# Designing a minibinder against an actinomycete DUF6924 protein

An asparagine sits in a loop just past one of this target's helices, offering hydrogen bonds from both its side chain and its backbone. The target is a DUF6924 domain-containing protein from Actinomycetes, and the binder has 75 residues. All structures and outcomes here come from computation, not from measurement.

Target sequence: MPTTGLPETDLPPLLRTDFTDDAAWRALLDEIGDDRVTAIADPAHQGLSVPELVALVPGGSVHPVLVVADDRTFSSVGRSLLLVDVVEEPGRTFRVAVPDALRSVVGNLEISNSSFDDYLDSDSFDHSGVYQLSDRHYQARAALQGHRPTAPVSVSAPIGMTRRGPSVPPDHPLPPR

Starting binder: MSRRRRRRRRRRRRRRRLEQALQAAGADVQVISIGPDTLEVELDGRVVRLDRSPFSEVDSEQFLRAIAEALEELR

Modelled complex:
Amino acid sequence: MPTTGLPETDLPPLLRTDFTDDAAWRALLDEIGDDRVTAIADPAHQGLSVPELVALVPGGSVHPVLVVADDRTFSSVGRSLLLVDVVEEPGRTFRVAVPDALRSVVGNLEISNSSFDDYLDSDSFDHSGVYQLSDRHYQARAALQGHRPTAPVSVSAPIGMTRRGPSVPPDHPLPPR
Amino acid sequence: MSRRRRRRRRRRRRRRRLEQALQAAGADVQVISIGPDTLEVELDGRVVRLDRSPFSEVDSEQFLRAIAEALEELR
């Protein structure tokens, strides 16, 4: 049976693919909020595979990721969601913990501060294969709260004359005196 | 479409998305490149290089605010 493609949304879609427990679905939505994803609970999506879910995404999607609440989301003690790459290499996936890891990952993918590969290559997966925020994340958050940003800045040639020549890496030896 | 051409399209899309997010956060810049440790932007006709490594693991809002404030201090 043909399945209608996904509607346009301002936020990455969260697709429900398991419809066995409406109360658990509502509890999930309450926990994650509505500021990172737009929930779509269409019964036609029940049981669809990752390739079938990717096929629902229109060409030129504005969102880099599809978020899926599946049977594992509702059957395990700790909630996790399946993230599906729809831009870089469509069909690649990993699972993410709810709510803080999901919020961080989706937010950074949306603005392109991170890429899907950054998470696939991460050392922050737990023994069940679920991405968790690391101590490094919480330490970085705390360091930036209450402090002005101090990122090092350098200035180079004006635009219009700029060639993308070699950049001096930040870890280059100190300049001559 | 070749792998090389697909990678160039993905990098351009990534730059545009970050550029839009920074502009929405009040930083009127164009994004030139996004590296693992360096973000290059155009600001007022100048190429500005920022060390992004302290921000690679923070929330997106903290990242955008930190970059926008650093760029404002250049003015």

That asparagine is target Asn113. Nearby, the target offers hydrophobic surface at Ile111 and Leu144 and positive charge at Arg36, Arg103 and Arg141. Mutations are always in the binder, and each variant is compared with the template, the best design so far.

## The binder's helices and central loop

P54Q/Q62R/L74Q is predicted to be strongly affinity-reducing, and no reliable binding pose emerges. In the template, binder Pro54 grazes target Ala140, Gln62 hydrogen-bonds to the backbone of target Arg141, and Leu74 rests on target Val153. Putting arginine beside arginine may be costly, but the three effects cannot be separated.

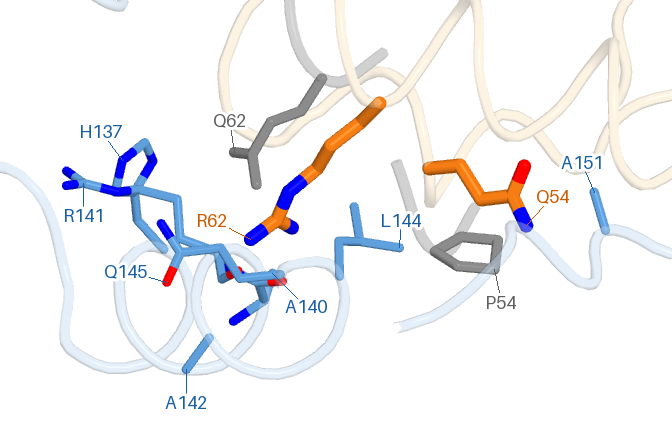
Q62R and P54Q laid onto the template pose near target Ala140 and Arg141, with old side chains gray, new ones orange and target residues blue. Here and below, any dashes link polar atoms that lie close in one sampled model; the description keeps to bonds found in a majority of the models.

There is reason to expect that R17M leaves binding about the same. Arg17, in the binder's first helix, forms a salt bridge with target Glu110 and hydrogen-bonds to the backbone of target Val62 and Glu110. Methionine only brushes this area, but the pose shifts and new contacts with target Pro152 and Val153 may compensate. The template keeps arginine.

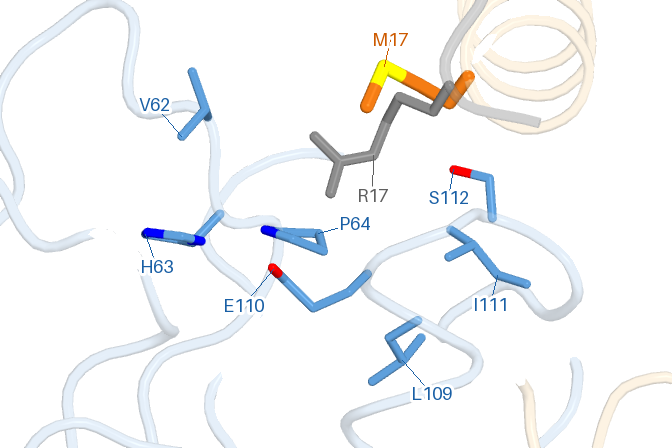
R17M beside target Val62, Glu110 and Ile111.

Engineered into the template, I34N/E42Y/R52H is predicted to loosen binding. Binder Asn34 gains a hydrogen bond to target Asn113, and Tyr42 trades a contact with target Ile159 for Pro173 and Pro175. However, the shorter His52 loses both of arginine's bonds to Asn113, and binder Phe55 leaves target Leu144. Those losses plausibly outweigh the gains.

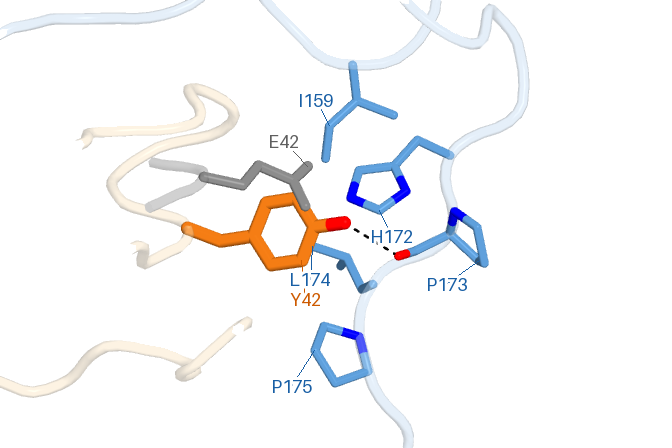
E42Y with target Ile159, Pro173 and Pro175.

V48W/Q62D/F63N is classed as sharply affinity-reducing in the prediction, with no dependable pose. Bulky tryptophan replaces a strand valine that skims target Val153 and Ser154. In the binder's second helix, Gln62 is shortened and Phe63 loses the ring that lies against target Ile111 and Asn113. Any of these could be responsible.

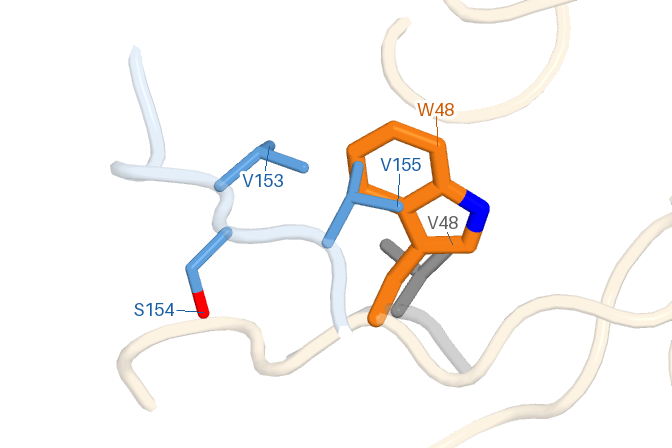
V48W laid onto the template pose beside target Val153, Ser154 and Val155.

Expect much weaker binding from A21G/R52N/F55M, which the model cannot place with confidence. Binder Ala21 normally touches target Ile111, Arg52 bonds to target Asn113, and Phe55 covers target Leu144 and Ala151. All three contacts are disturbed together, and glycine may also destabilize the first helix.

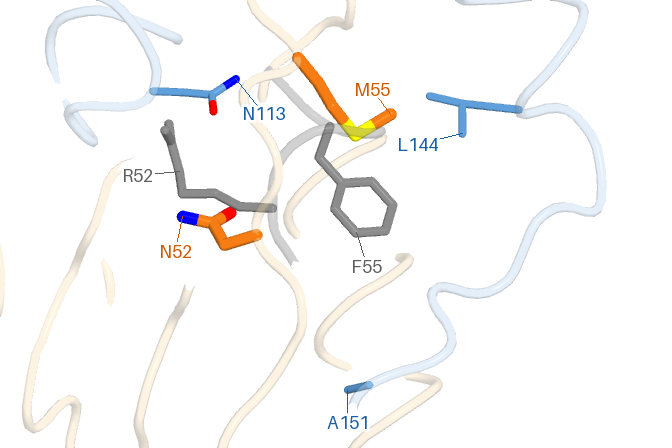
F55M and R52N with target Asn113, Leu144 and Ala151.

Introducing R17E/E61R/L64A greatly loosens predicted binding and leaves no convincing pose. Two salt bridges become potential repulsions, with binder Glu17 in the position facing target Glu110 and Arg61 in the one facing target Arg36. Alanine also removes most of the side chain with which Leu64 meets target Ile111.

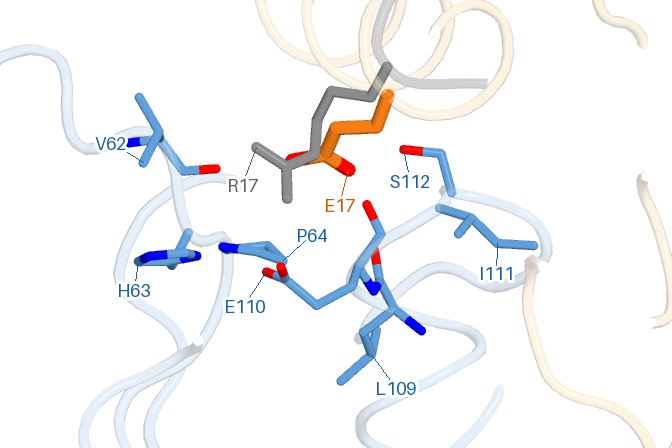
R17E laid onto the template pose near target Val62 and Glu110.

L18F comes out as affinity-reducing in the model. Leu18, in the binder's first helix, only skims target Ile111, whereas phenylalanine packs against it. Yet the pose shifts, costing binder Arg10 its bond to target Glu88 and Gln62 its packing against target Arg141. The larger ring may gain its contact at the expense of the overall fit.

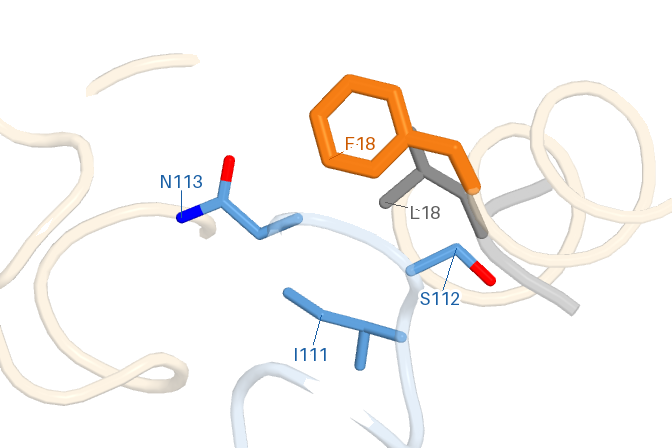
L18F beside target Ile111, Ser112 and Asn113.

## The strands and the second helix

E42R should make binding neither stronger nor weaker, by prediction. Glu42, on the binder's second strand, lies against target Ile159, while arginine finds no lasting partner. Elsewhere, binder Arg14 gains a salt bridge to target Asp118 and two other contacts lapse. The Ile159 contact looks dispensable, and the template is unchanged.

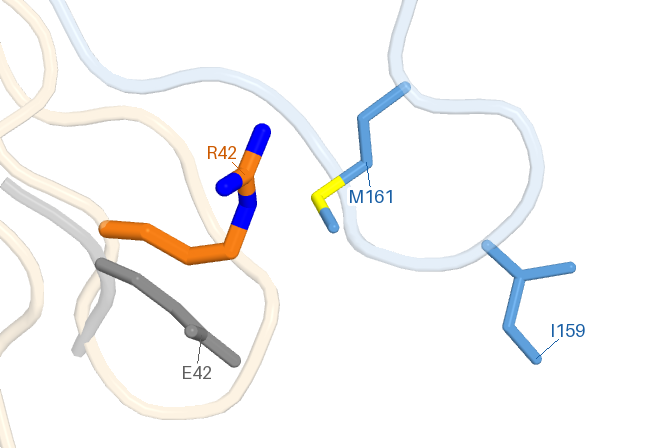
E42R near target Ile159 and Met161.

Placed in the template, R49L is predicted to loosen binding severely, with no trustworthy pose. Arg49, on the binder's third strand, pairs its backbone with target Ser154 and hydrogen-bonds to target Ser156. Leucine may suit this polar setting poorly, but it could still pair through its backbone, so the contacts do not fully explain the result.

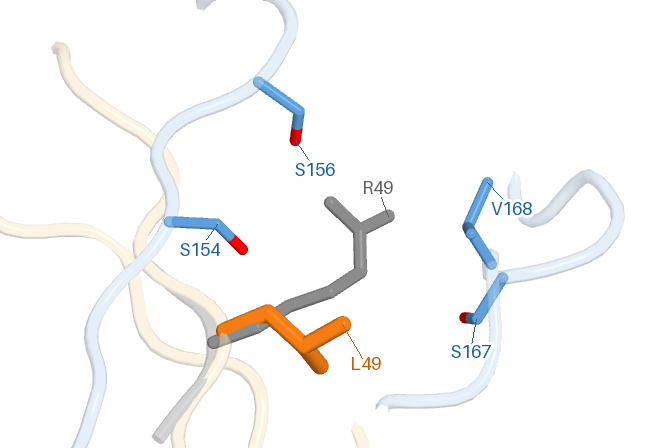
R49L laid onto the template pose near target Ser154 and Ser156.

F63I is modelled as strongly affinity-reducing, and its placement is uncertain. This single mutation isolates binder Phe63, whose ring lies against target Ile111 and Asn113. Isoleucine is smaller, beta-branched and less comfortable in a helix, so hydrophobicity alone seems insufficient here.

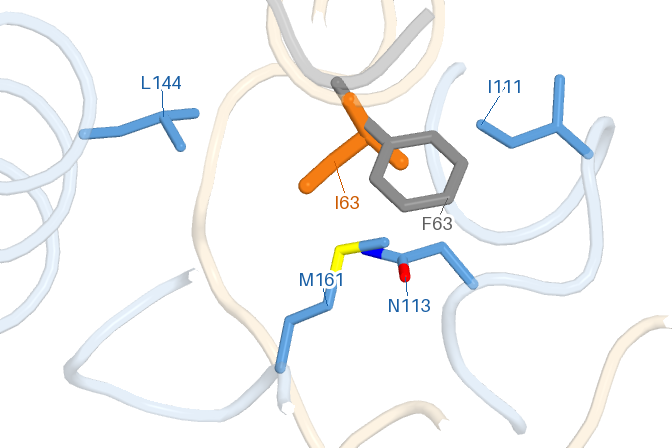
F63I with target Ile111, Asn113 and Leu144.

Binding is expected to stay about level with E69Q. Glu69, in the binder's second helix, has no persistent target contact, and glutamine merely grazes target Pro149. The pose shifts and two hydrophobic contacts lapse, but the charge seems to matter little. The mutation is not retained.

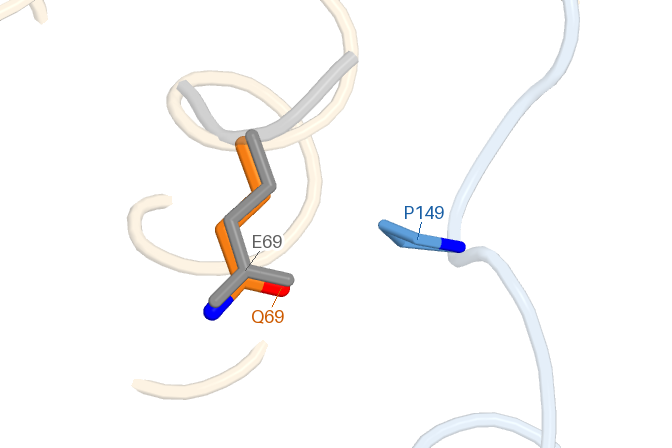
E69Q beside target Pro149.

Built into the template, V47I/V58S/D59E greatly weakens predicted binding, and no clear pose remains. Binder Val47 pairs its backbone with target Ser156, Val58 nestles against target Ala140 and Leu144, and Asp59 forms a salt bridge with target Arg141. Serine is the least conservative replacement, making lost hydrophobic packing a reasonable but unproven explanation.

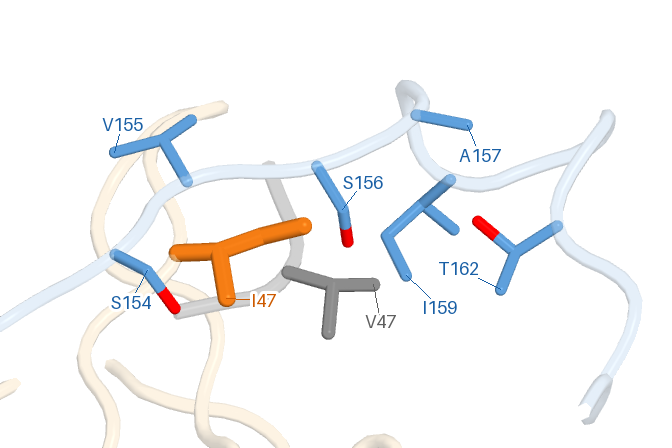
V47I laid onto the template pose near target Val155, Ser156 and Ala157.

G45Q/F63M/A66N is predicted to be heavily affinity-reducing, without a credible pose. Binder Gly45 barely reaches target Pro158 and Ile159, and Ala66 has no steady contact. Losing the Phe63 ring again is the natural suspect, although replacing a loop glycine could also strain the binder.

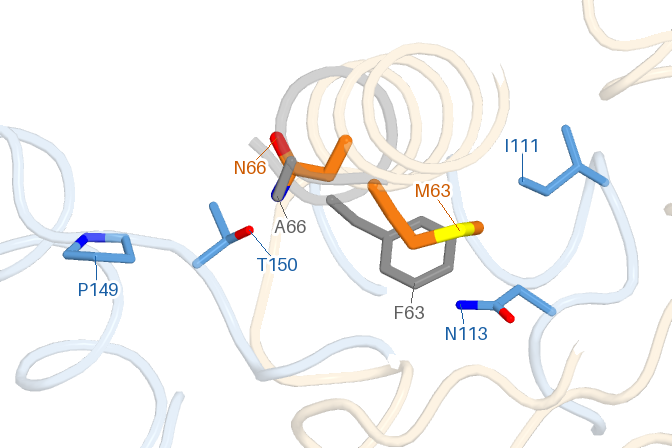
F63M and A66N with target Ile111, Asn113 and Pro149.

## Charged side chains across the interface

There is reason to expect weaker binding from R13K/R49Q/E57G. Binder position 13 loses a faint contact with target Val87, while Gln49 keeps the backbone pairing with target Ser154 but drops the bond to Ser156. Gly57 gives up glutamate's salt bridge to target Arg136 and its bonds to Ser134 and His137. The shifted pose also costs the first helix two hydrogen bonds, with little apparent compensation.

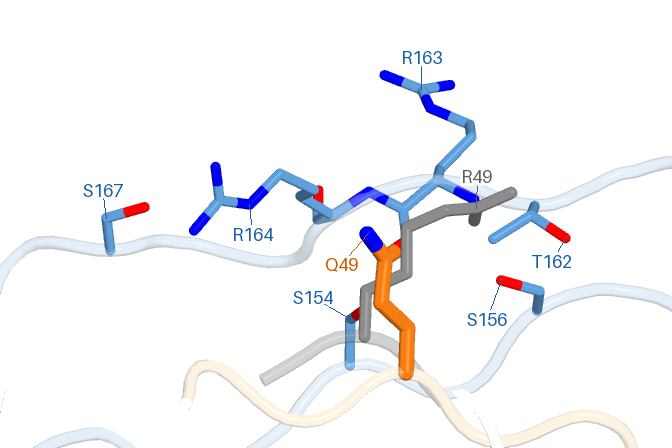
R49Q near target Ser154 and Ser156.

Added to the template, R10E/R17K/F63Q is predicted to loosen binding. Binder Glu10 loses arginine's hold on target Glu88, a like-charged neighbour. Lys17 retains the bonds to the target backbone but not the Glu110 salt bridge. Gln63 swaps aromatic packing for hydrogen bonds to target Asn108 and Asn113, which may help a pose survive here.

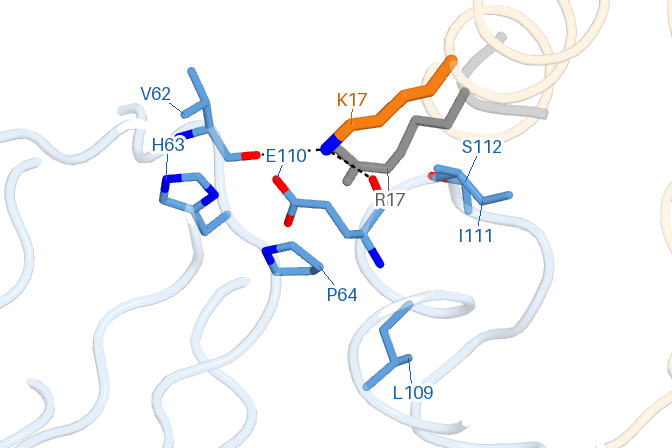
R17K beside target Val62 and Glu110.

R49E/E57G/D59E is predicted to be strongly affinity-enhancing. In a shifted pose, binder Glu49 has no steady target contact, and Gly57 exchanges glutamate's interactions for a backbone bond to target Ser104. Where Asp59 reached only target Arg141, the longer Glu59 bridges Arg36, Arg103 and Arg141. Binder Ser56 also gains a bond to target His137.

Glycine may let the loop settle so that glutamate reaches this basic cluster. However, E57G and D59E have each appeared in a poorer variant, so no single mutation earns the credit. All three enter the template.

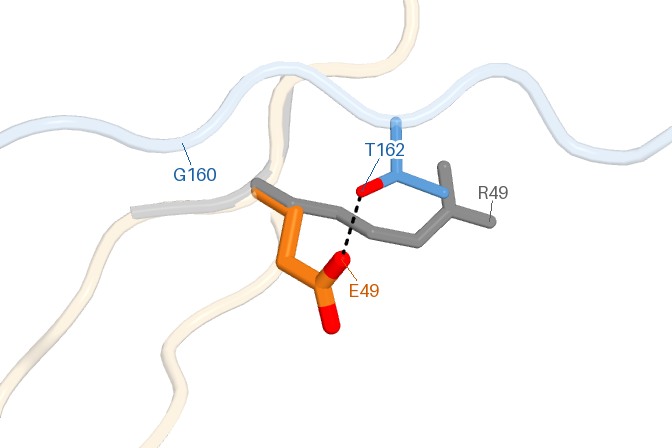
R49E near target Gly160 and Thr162, with the old binder laid onto the new pose.

Expect R52K to make binding much stronger than in this updated template. Binder Lys52 hydrogen-bonds to both the backbone and side chain of target Asn113, just as arginine does. As the pose shifts, binder Leu18 settles against target Ile111, while Arg10 releases target Glu88 and Arg14 loses its bond to Asn113. The slimmer lysine may fit better, but the contacts alone do not explain so large a gain. The mutation is kept.

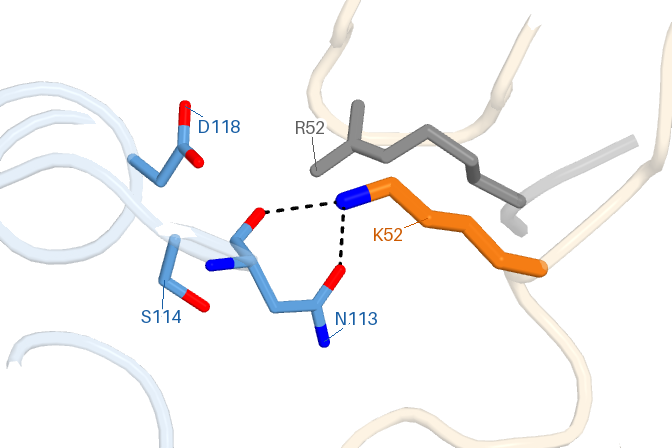
R52K with target Asn113, Ser114 and Asp118.

## The resulting interface

The best design carries R49E/R52K/E57G/D59E. It is predicted to bind far better than the starting binder, with a confidently modelled interface.

Final binder: MSRRRRRRRRRRRRRRRLEQALQAAGADVQVISIGPDTLEVELDGRVVELDKSPFSGVESEQFLRAIAEALEELR

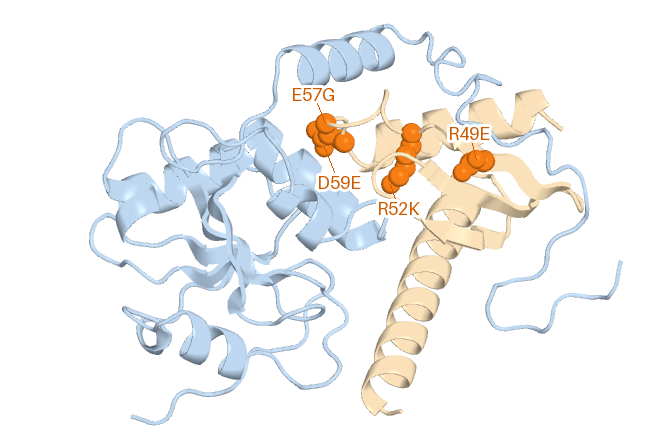
The final complex, with the target pale blue, the binder pale orange and side chains that differ from the start as orange spheres.

The predictions favor a binder loop that meets the target's arginine cluster with acids: Glu59 for Arg36, Arg103 and Arg141, supported by Glu61 against Arg36. In that combination, binder Gly57 and Val58 bond through their backbones to target Ser104. At target Asn113, they favor a long hydrogen-bond donor at binder position 52, lysine over arginine, with the ring of Phe63 alongside.

Target Ile111 is best served by modest aliphatic side chains at binder Leu18, Ala21 and Leu64, while target Leu144 takes Phe55 and Val58. Binder Arg17 complements target Glu110, although methionine is tolerated in the starting design. The original strand pairing with target Ser154 and Ser156 is absent from the final interface.

The clearest things to avoid are isoleucine at binder position 63, phenylalanine at 18 and leucine at 49, each predicted to weaken the starting design on its own. Placing like charges opposite the target's charged residues also looks unfavorable, though that evidence comes only from combined mutations.